Nanobody variants against a Pseudomonas antitoxin

The target was a putative toxin-antitoxin system antitoxin component of the TIGR02293 family, from Pseudomonas.

Target sequence: MSTTSRTHGRGVITPMRPTTYLLHPDPDEFSPAQVFRHVAHGFAFVDVQNLLSATTHCGDEQVWRRILGQPQSRQRSRRRQRPARLTPPQSAIALHYACTVELANEVFGSLALAEAWLVRPCFYLGGELPLDMLTNAVGFQALKAYLQQLAYGVYA

Starting nanobody, numbered sequentially along the chain: EVQLVESGGGLVQAGGSLRLSCAASGFTSRPAILDWYRQAPGKQRVVVASIVGRSTTEYSNSVKGRFTISRDNAKNTVYLQMNSLKPEDTAVYYCAATAFDKRLGRAVTYWGQGTQVTVSS

A model of the two together, with the target as the first chain:
Amino acid sequence: MSTTSRTHGRGVITPMRPTTYLLHPDPDEFSPAQVFRHVAHGFAFVDVQNLLSATTHCGDEQVWRRILGQPQSRQRSRRRQRPARLTPPQSAIALHYACTVELANEVFGSLALAEAWLVRPCFYLGGELPLDMLTNAVGFQALKAYLQQLAYGVYA
Amino acid sequence: EVQLVESGGGLVQAGGSLRLSCAASGFTSRPAILDWYRQAPGKQRVVVASIVGRSTTEYSNSVKGRFTISRDNAKNTVYLQMNSLKPEDTAVYYCAATAFDKRLGRAVTYWGQGTQVTVSS
Repeated sequence: MSTTSRTHGRGVITPMRPTTYLLHPDPDEFSPAQVFRHVAHGFAFVDVQNLLSATTHCGDEQVWRRILGQPQSRQRSRRRQRPARLTPPQSAIALHYACTVELANEVFGSLALAEAWLVRPCFYLGGELPLDMLTNAVGFQALKAYLQQLAYGVYA
Repeated sequence: EVQLVESGGGLVQAGGSLRLSCAASGFTSRPAILDWYRQAPGKQRVVVASIVGRSTTEYSNSVKGRFTISRDNAKNTVYLQMNSLKPEDTAVYYCAATAFDKRLGRAVTYWGQGTQVTVSS
């Protein structure tokens, strides 16, 4: 295969796994301790923006709101200076999102359907939105367990 | 054009049963989420039963154990079997399906027009 001239427009990129945007080049090569250290260091804002651009079809505001947390007007005033990295808590939520949307994509067959599911109340989870449950580790673990159940229940 | 058409509603006595059908047509890809919603007079539309992914079913607490959602892929039809009906089940029942729409490049939720279920005491 000779030279492939990549079109560098935003809409012409090779899709990566959602978790690769945060744990590059290969999420599967990261030990749990390495993942912890990357979250503790904080993810680059641009890496999270690229993740959201690749995984949302109806805008990224609702996902950013959950990642950034806290009253947005105050944080948005400071964020007009654009910090280079998210805080460790914000990075944990970004990682929860990447893991969840990656697994949901496998379950539902497209990122668009994964996105639709994230904002739909889930009876298994007491009527909560999956997107809201990403904001802490307990909620994330419940979502992960449910998505794994969906994946295995289809092909038992 | 995607269409969902509900049928099978009607008047039934408390304790009775009804089976709702939702005929689906025009989809370019298989729906990933299939729902039955209901809307009682003066209330918001709420989901009561779902098929999520290929075969996983979910039910609201108010209908769990009494209602069963199913589908027949050969007929492109979704069913809601409603047993042990109560007056509080009286509502317009709507079928909904969420699928990827290739023309729009995104997931879309499609709705039927609804079918009335009335449960008398």

Every structure and binding outcome here was predicted from a model, and none was measured.

With I33Q in CDR1, the binder was predicted to fall far short of the starting sequence. Ile33 had rested against target Arg120, whereas the glutamine variant could not be placed reliably on the target. A polar amide probably made a poor substitute for that hydrocarbon surface.

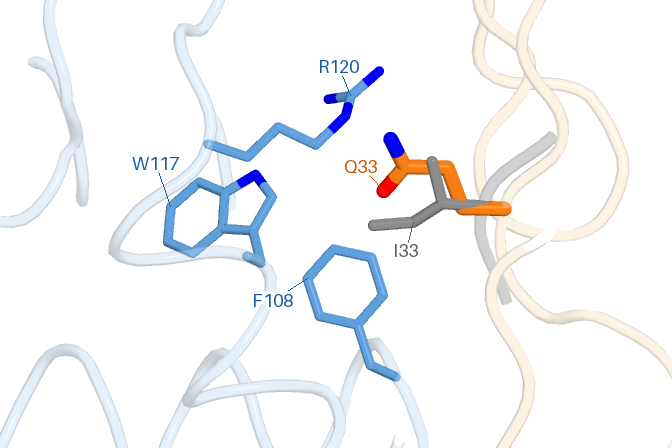
I33Q overlaid on the parent pose, with the old side chain gray, the new one orange and target Phe108, Trp117 and Arg120 blue. Throughout, dashed lines are the polar contacts of just the one model drawn; the text counts only contacts that most of the models share.

With A32W, also in CDR1, affinity was expected to drop sharply. The small Ala32 had sat against target Leu113, and no convincing complex emerged with tryptophan, perhaps because the indole had too little room.

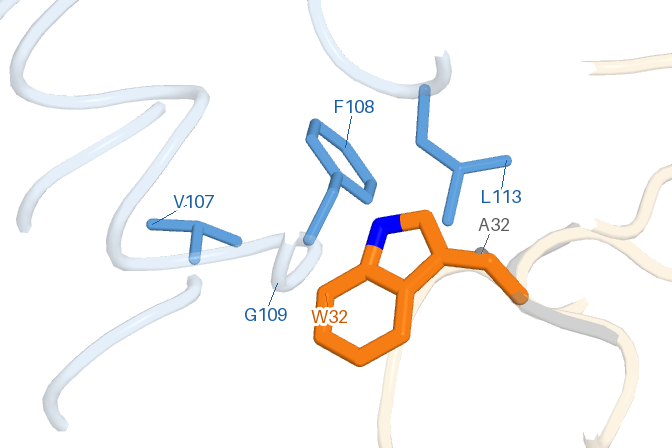
A32W overlaid on the parent pose, near target Val107, Phe108, Gly109 and Leu113.

With A99V installed in CDR3, the nanobody was modelled as an inferior binder. Ala99 had only grazed target Leu113, yet the variant lacked a dependable pose. So light a contact did not explain the loss.

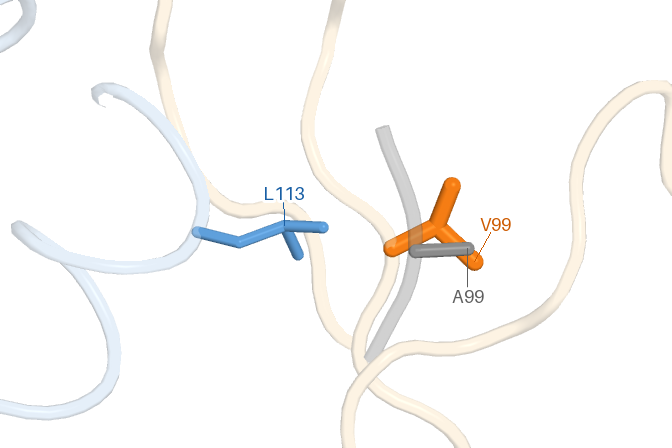
A99V overlaid on the parent pose, beside target Leu113.

Against the still unchanged parent sequence, L104S in CDR3 raised predicted affinity. Neither leucine nor serine kept a lasting contact with the target, but nearby binder Phe100 gained one with target Ser110, suggesting an indirect effect through the loop. L104S was carried forward.

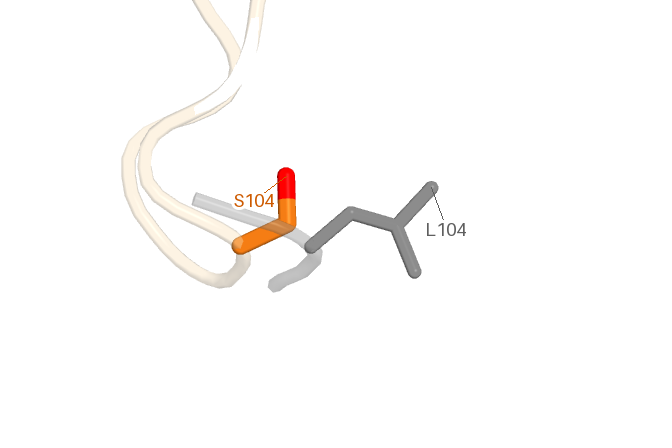
L104S, with no target residue close enough to be drawn.

The G53E/R54Y mutations in CDR2 greatly reduced computed affinity. Gly53 had brushed target Phe108 and Arg54 had leaned on target Val154, but the variant had no trustworthy placement. Putting a carboxylate near an aromatic face may have been costly, although the two mutations were not separated.

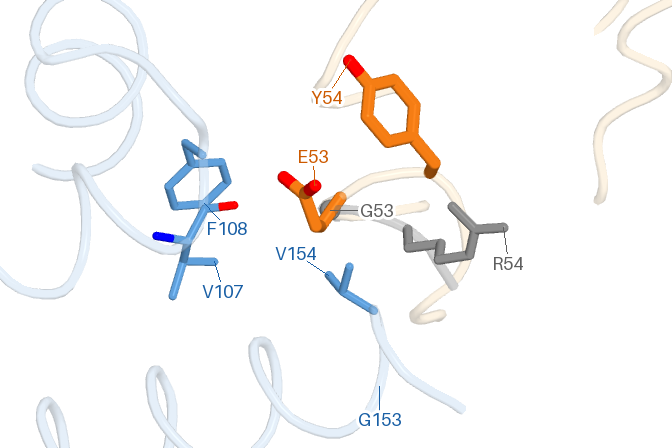
G53E/R54Y with target Val107, Phe108, Gly153 and Val154.

Carrying S55T/A107L, the binder was predicted to underperform the parent sequence by a wide margin. Ser55 in CDR2 had scarcely reached target Gly153, while Ala107 in CDR3 had nestled against target Ala112 and Leu113. The pose became uncertain, possibly because leucine crowded that helix, though threonine could have contributed.

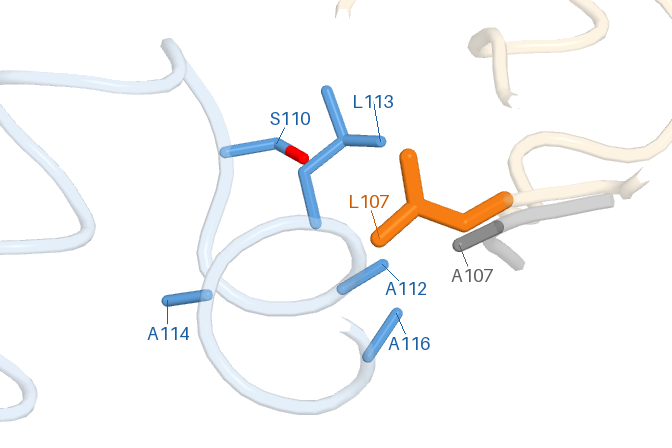
A107L overlaid on the parent pose, near target Ser110, Ala112, Leu113 and Ala116.

With I33F, affinity was expected to increase substantially. Isoleucine had contacted target Arg120, and phenylalanine kept that contact while reaching target Phe108 and Trp117. The larger ring appeared to fill a site lined by aromatic residues and the long arginine side chain. I33F joined L104S in the parent sequence.

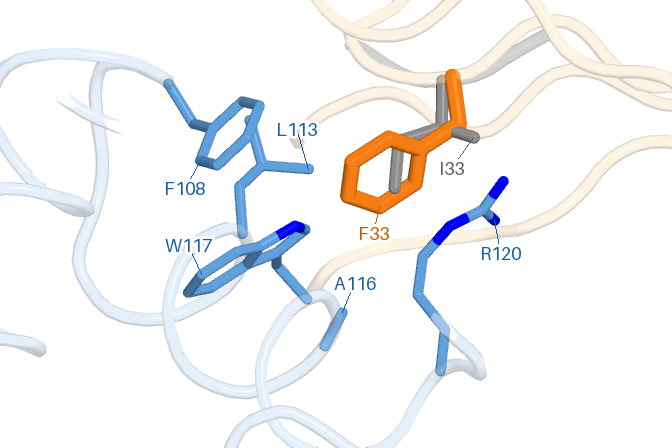
I33F among target Phe108, Leu113, Ala116, Trp117 and Arg120.

Installing S55Y gave a roughly equivalent binder in the model. Ser55 had no persistent target contact in this parent, and tyrosine reached target Gly153. The added contact brought no evident benefit, so serine stayed.

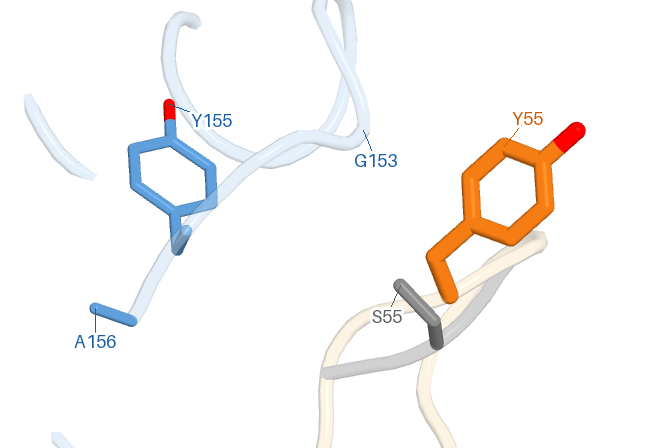
S55Y near target Gly153, Tyr155 and Ala156.

Relative to the parent sequence, D35Q/R54M lowered predicted affinity severely. The salt bridge from Asp35 in CDR1 to target Arg120 became a neutral hydrogen bond, while binder position 54 made no steady contact before or after. Binder Thr98 and Thr109 gained hydrogen bonds to that arginine, but Ser50 lost its own. Binder Thr56 also left target Tyr146, and binder Glu58 lost its bond to the backbone of target Phe123. The missing charge pair seemed the likeliest cause, although D35Q was not tested alone.

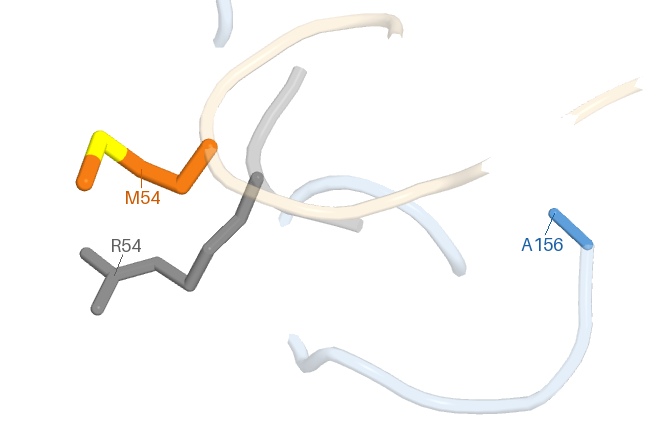
R54M near target Ala156.

The F33I/A99V mutations strongly reduced modelled affinity. Ile33 still touched target Trp117 and Arg120 but lost Phe108, and Val99 only skimmed target Leu113, as alanine had. Both residues had been the poorer option in earlier single comparisons, so both may have contributed.

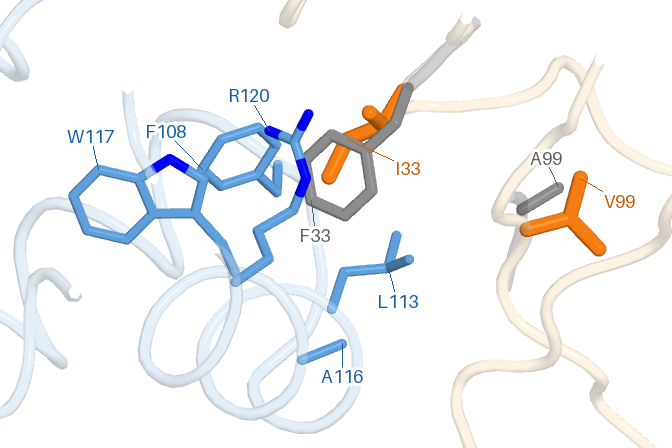
F33I/A99V with target Phe108, Leu113, Trp117 and Arg120.

With V52I/S55N in CDR2, the binder was predicted to roughly match the parent sequence. Val52 had contacted target Phe108 and Leu150, and isoleucine retained only Phe108. Neither serine nor asparagine at 55 engaged the target consistently. Exchanging one branched hydrophobic residue for another appeared tolerable, but neither mutation was kept.

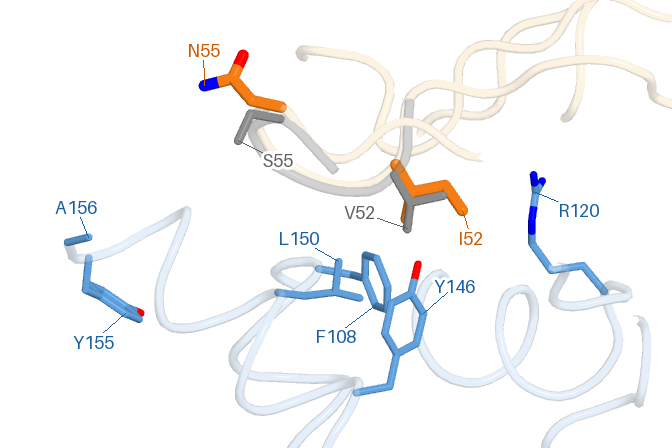
V52I/S55N with target Phe108, Arg120, Tyr146, Leu150 and Tyr155.

With E58F in CDR2, affinity was expected to decrease steeply. Glu58 had lain against target Phe123 and formed hydrogen bonds to its backbone and to target Tyr146. Phenylalanine preserved the packing but could make neither bond. Binder Ser50 also lost its bond to target Arg120, and framework Ser60 parted from target Phe123. This patch seemed to need a polar partner as well as packing.

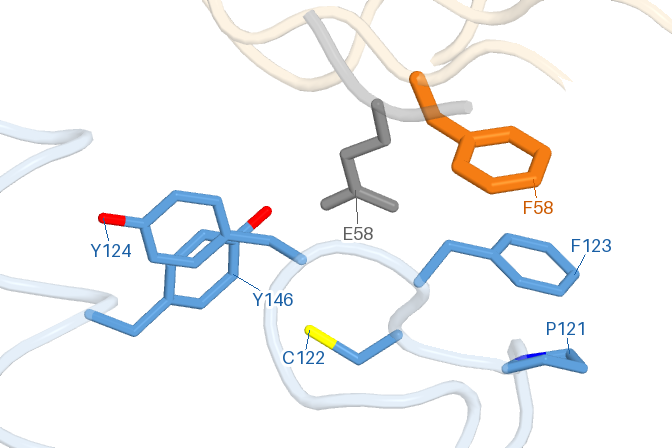
E58F beside target Pro121, Cys122, Phe123, Tyr124 and Tyr146.

With D35Y installed, the nanobody was computed to be a much poorer binder. Tyrosine removed the charge that had paired with target Arg120, and the model settled on no credible pose. Lost attraction and added bulk were both plausible causes.

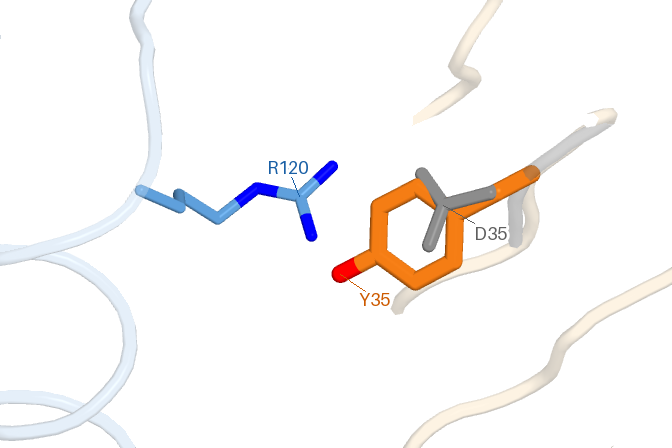
D35Y overlaid on the parent pose, beside target Arg120.

With the parent sequence as the baseline, E58R greatly lowered predicted affinity. Arginine still lay against target Phe123 but made neither of the glutamate's hydrogen bonds. The link from binder Ser50 to target Arg120 also disappeared, as did that from binder Thr56 to target Tyr146. Together with E58F, this suggested a need for a hydrogen bond acceptor, which neither replacement side chain offered.

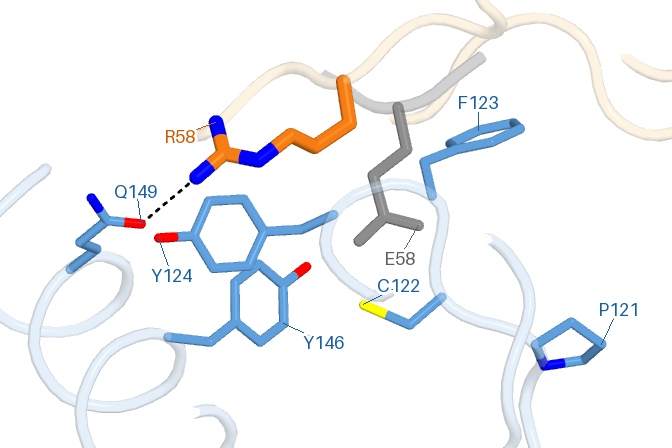
E58R with target Cys122, Phe123, Tyr124, Tyr146 and Gln149.

The F33M/E58V mutations cut computed affinity heavily, and the binder adopted a different pose. Met33 contacted target Ala116, Val119 and Arg120, giving up Phe108 and Trp117. Val58 lay on target Ala112 and Leu113 in place of Phe123 and Tyr146. Losing the aromatic ring and the carboxylate together probably left too little to hold the original orientation.

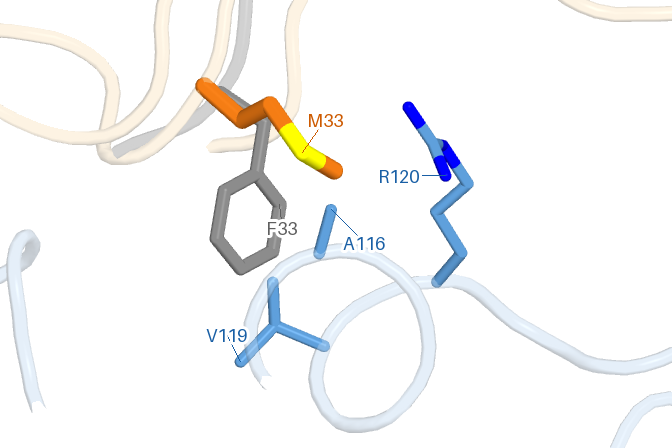
F33M with the parent binder overlaid on the new pose, near target Ala116, Val119 and Arg120.

With F33Y/Y59L in place, the binder was predicted to trail far behind the parent sequence. Tyr33 kept the contacts with target Phe108, Trp117 and Arg120 and added hydrogen bonds to the backbone of target Leu113 and Trp117. Position 59 in CDR2 only grazed target Phe123 with either side chain. These contacts did not account for the loss, which could have come from burying a hydroxyl or from losing support that Tyr59 gave the binder's own fold.

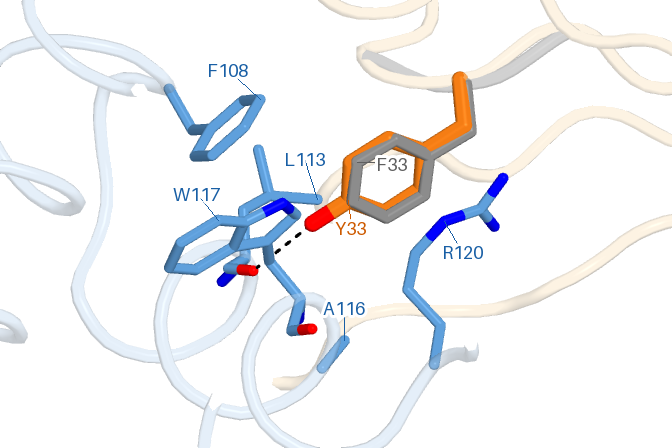
F33Y among target Phe108, Leu113, Ala116, Trp117 and Arg120.

With T56G/F100Y, affinity was expected to increase. Thr56 in CDR2 had rested on target Tyr146 and Leu150, whereas glycine only brushed Leu150. Tyr100 in CDR3 covered target Ser110, Ala112 and Leu113, just as phenylalanine had. Elsewhere, binder Ala32 gained contact with target Phe108 and binder Val52 lost target Leu150. The loops may have settled more favorably, but the contacts gave no clear explanation and neither mutation could be credited alone. Both entered the parent sequence.

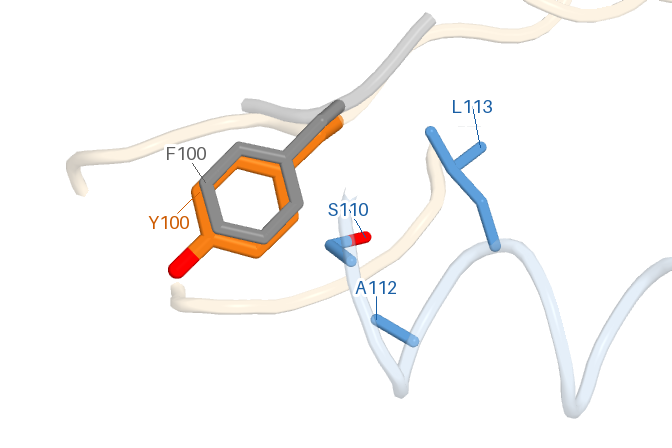
F100Y beside target Ser110, Ala112 and Leu113.

Installing F33I in this new parent gave an inferior binder in the model. Phe33 had contacted target Phe108, Ala116, Trp117 and Arg120, while isoleucine reached only Phe108 and Arg120. The smaller side chain again appeared to underfill the site, and phenylalanine was retained.

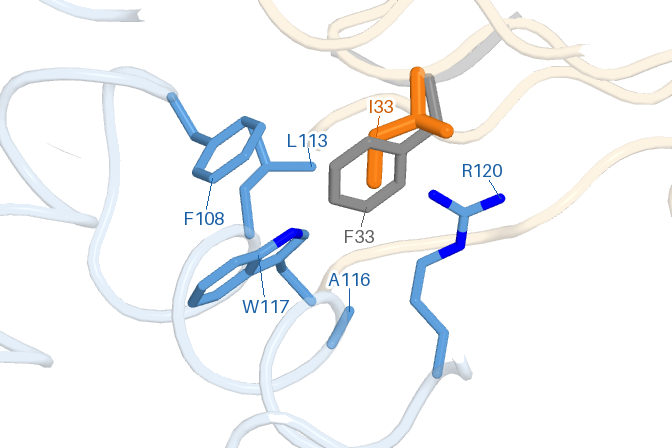
F33I among target Phe108, Leu113, Ala116, Trp117 and Arg120.

The best design overall carried I33F/T56G/F100Y/L104S. It was predicted to bind far better than the starting nanobody, with a confidently modelled interface.

Final sequence: EVQLVESGGGLVQAGGSLRLSCAASGFTSRPAFLDWYRQAPGKQRVVVASIVGRSGTEYSNSVKGRFTISRDNAKNTVYLQMNSLKPEDTAVYYCAATAYDKRSGRAVTYWGQGTQVTVSS

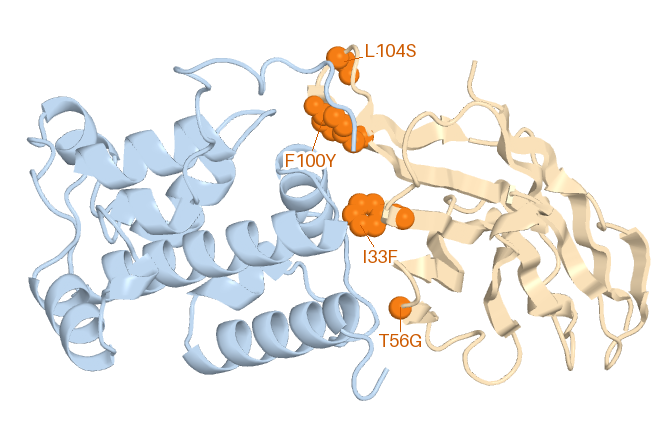
The whole final complex, with the target pale blue, the binder pale orange and the side chains that differ from the start as orange spheres.

The predictions favored a binder organized around target Arg120. Binder Asp35 supplied an opposing charge and Ser50 a hydrogen bond, while Phe33 set a nonpolar aromatic ring against the arginine and target Phe108, Ala116 and Trp117. A second anchor called for glutamate at binder position 58, bonded to target Tyr146 and the Phe123 backbone, with framework Val47 and Ser60 also resting on Phe123. The target patch spanning Phe108 to Leu113 was met by small alanines at binder positions 32, 99 and 107, a branched hydrophobic residue at 52 and an aromatic ring at 100. Binder Ser104 was favored despite having no lasting contact, as was Gly56 in combination with Tyr100, while position 55 offered no gain.

The models disfavored replacing either acidic anchor, putting isoleucine or glutamine at 33, and introducing tryptophan at 32 or valine at 99. Glutamate at 53, leucine at 107 and methionine or tyrosine at 33 also looked unpromising, although each was seen only alongside a second mutation.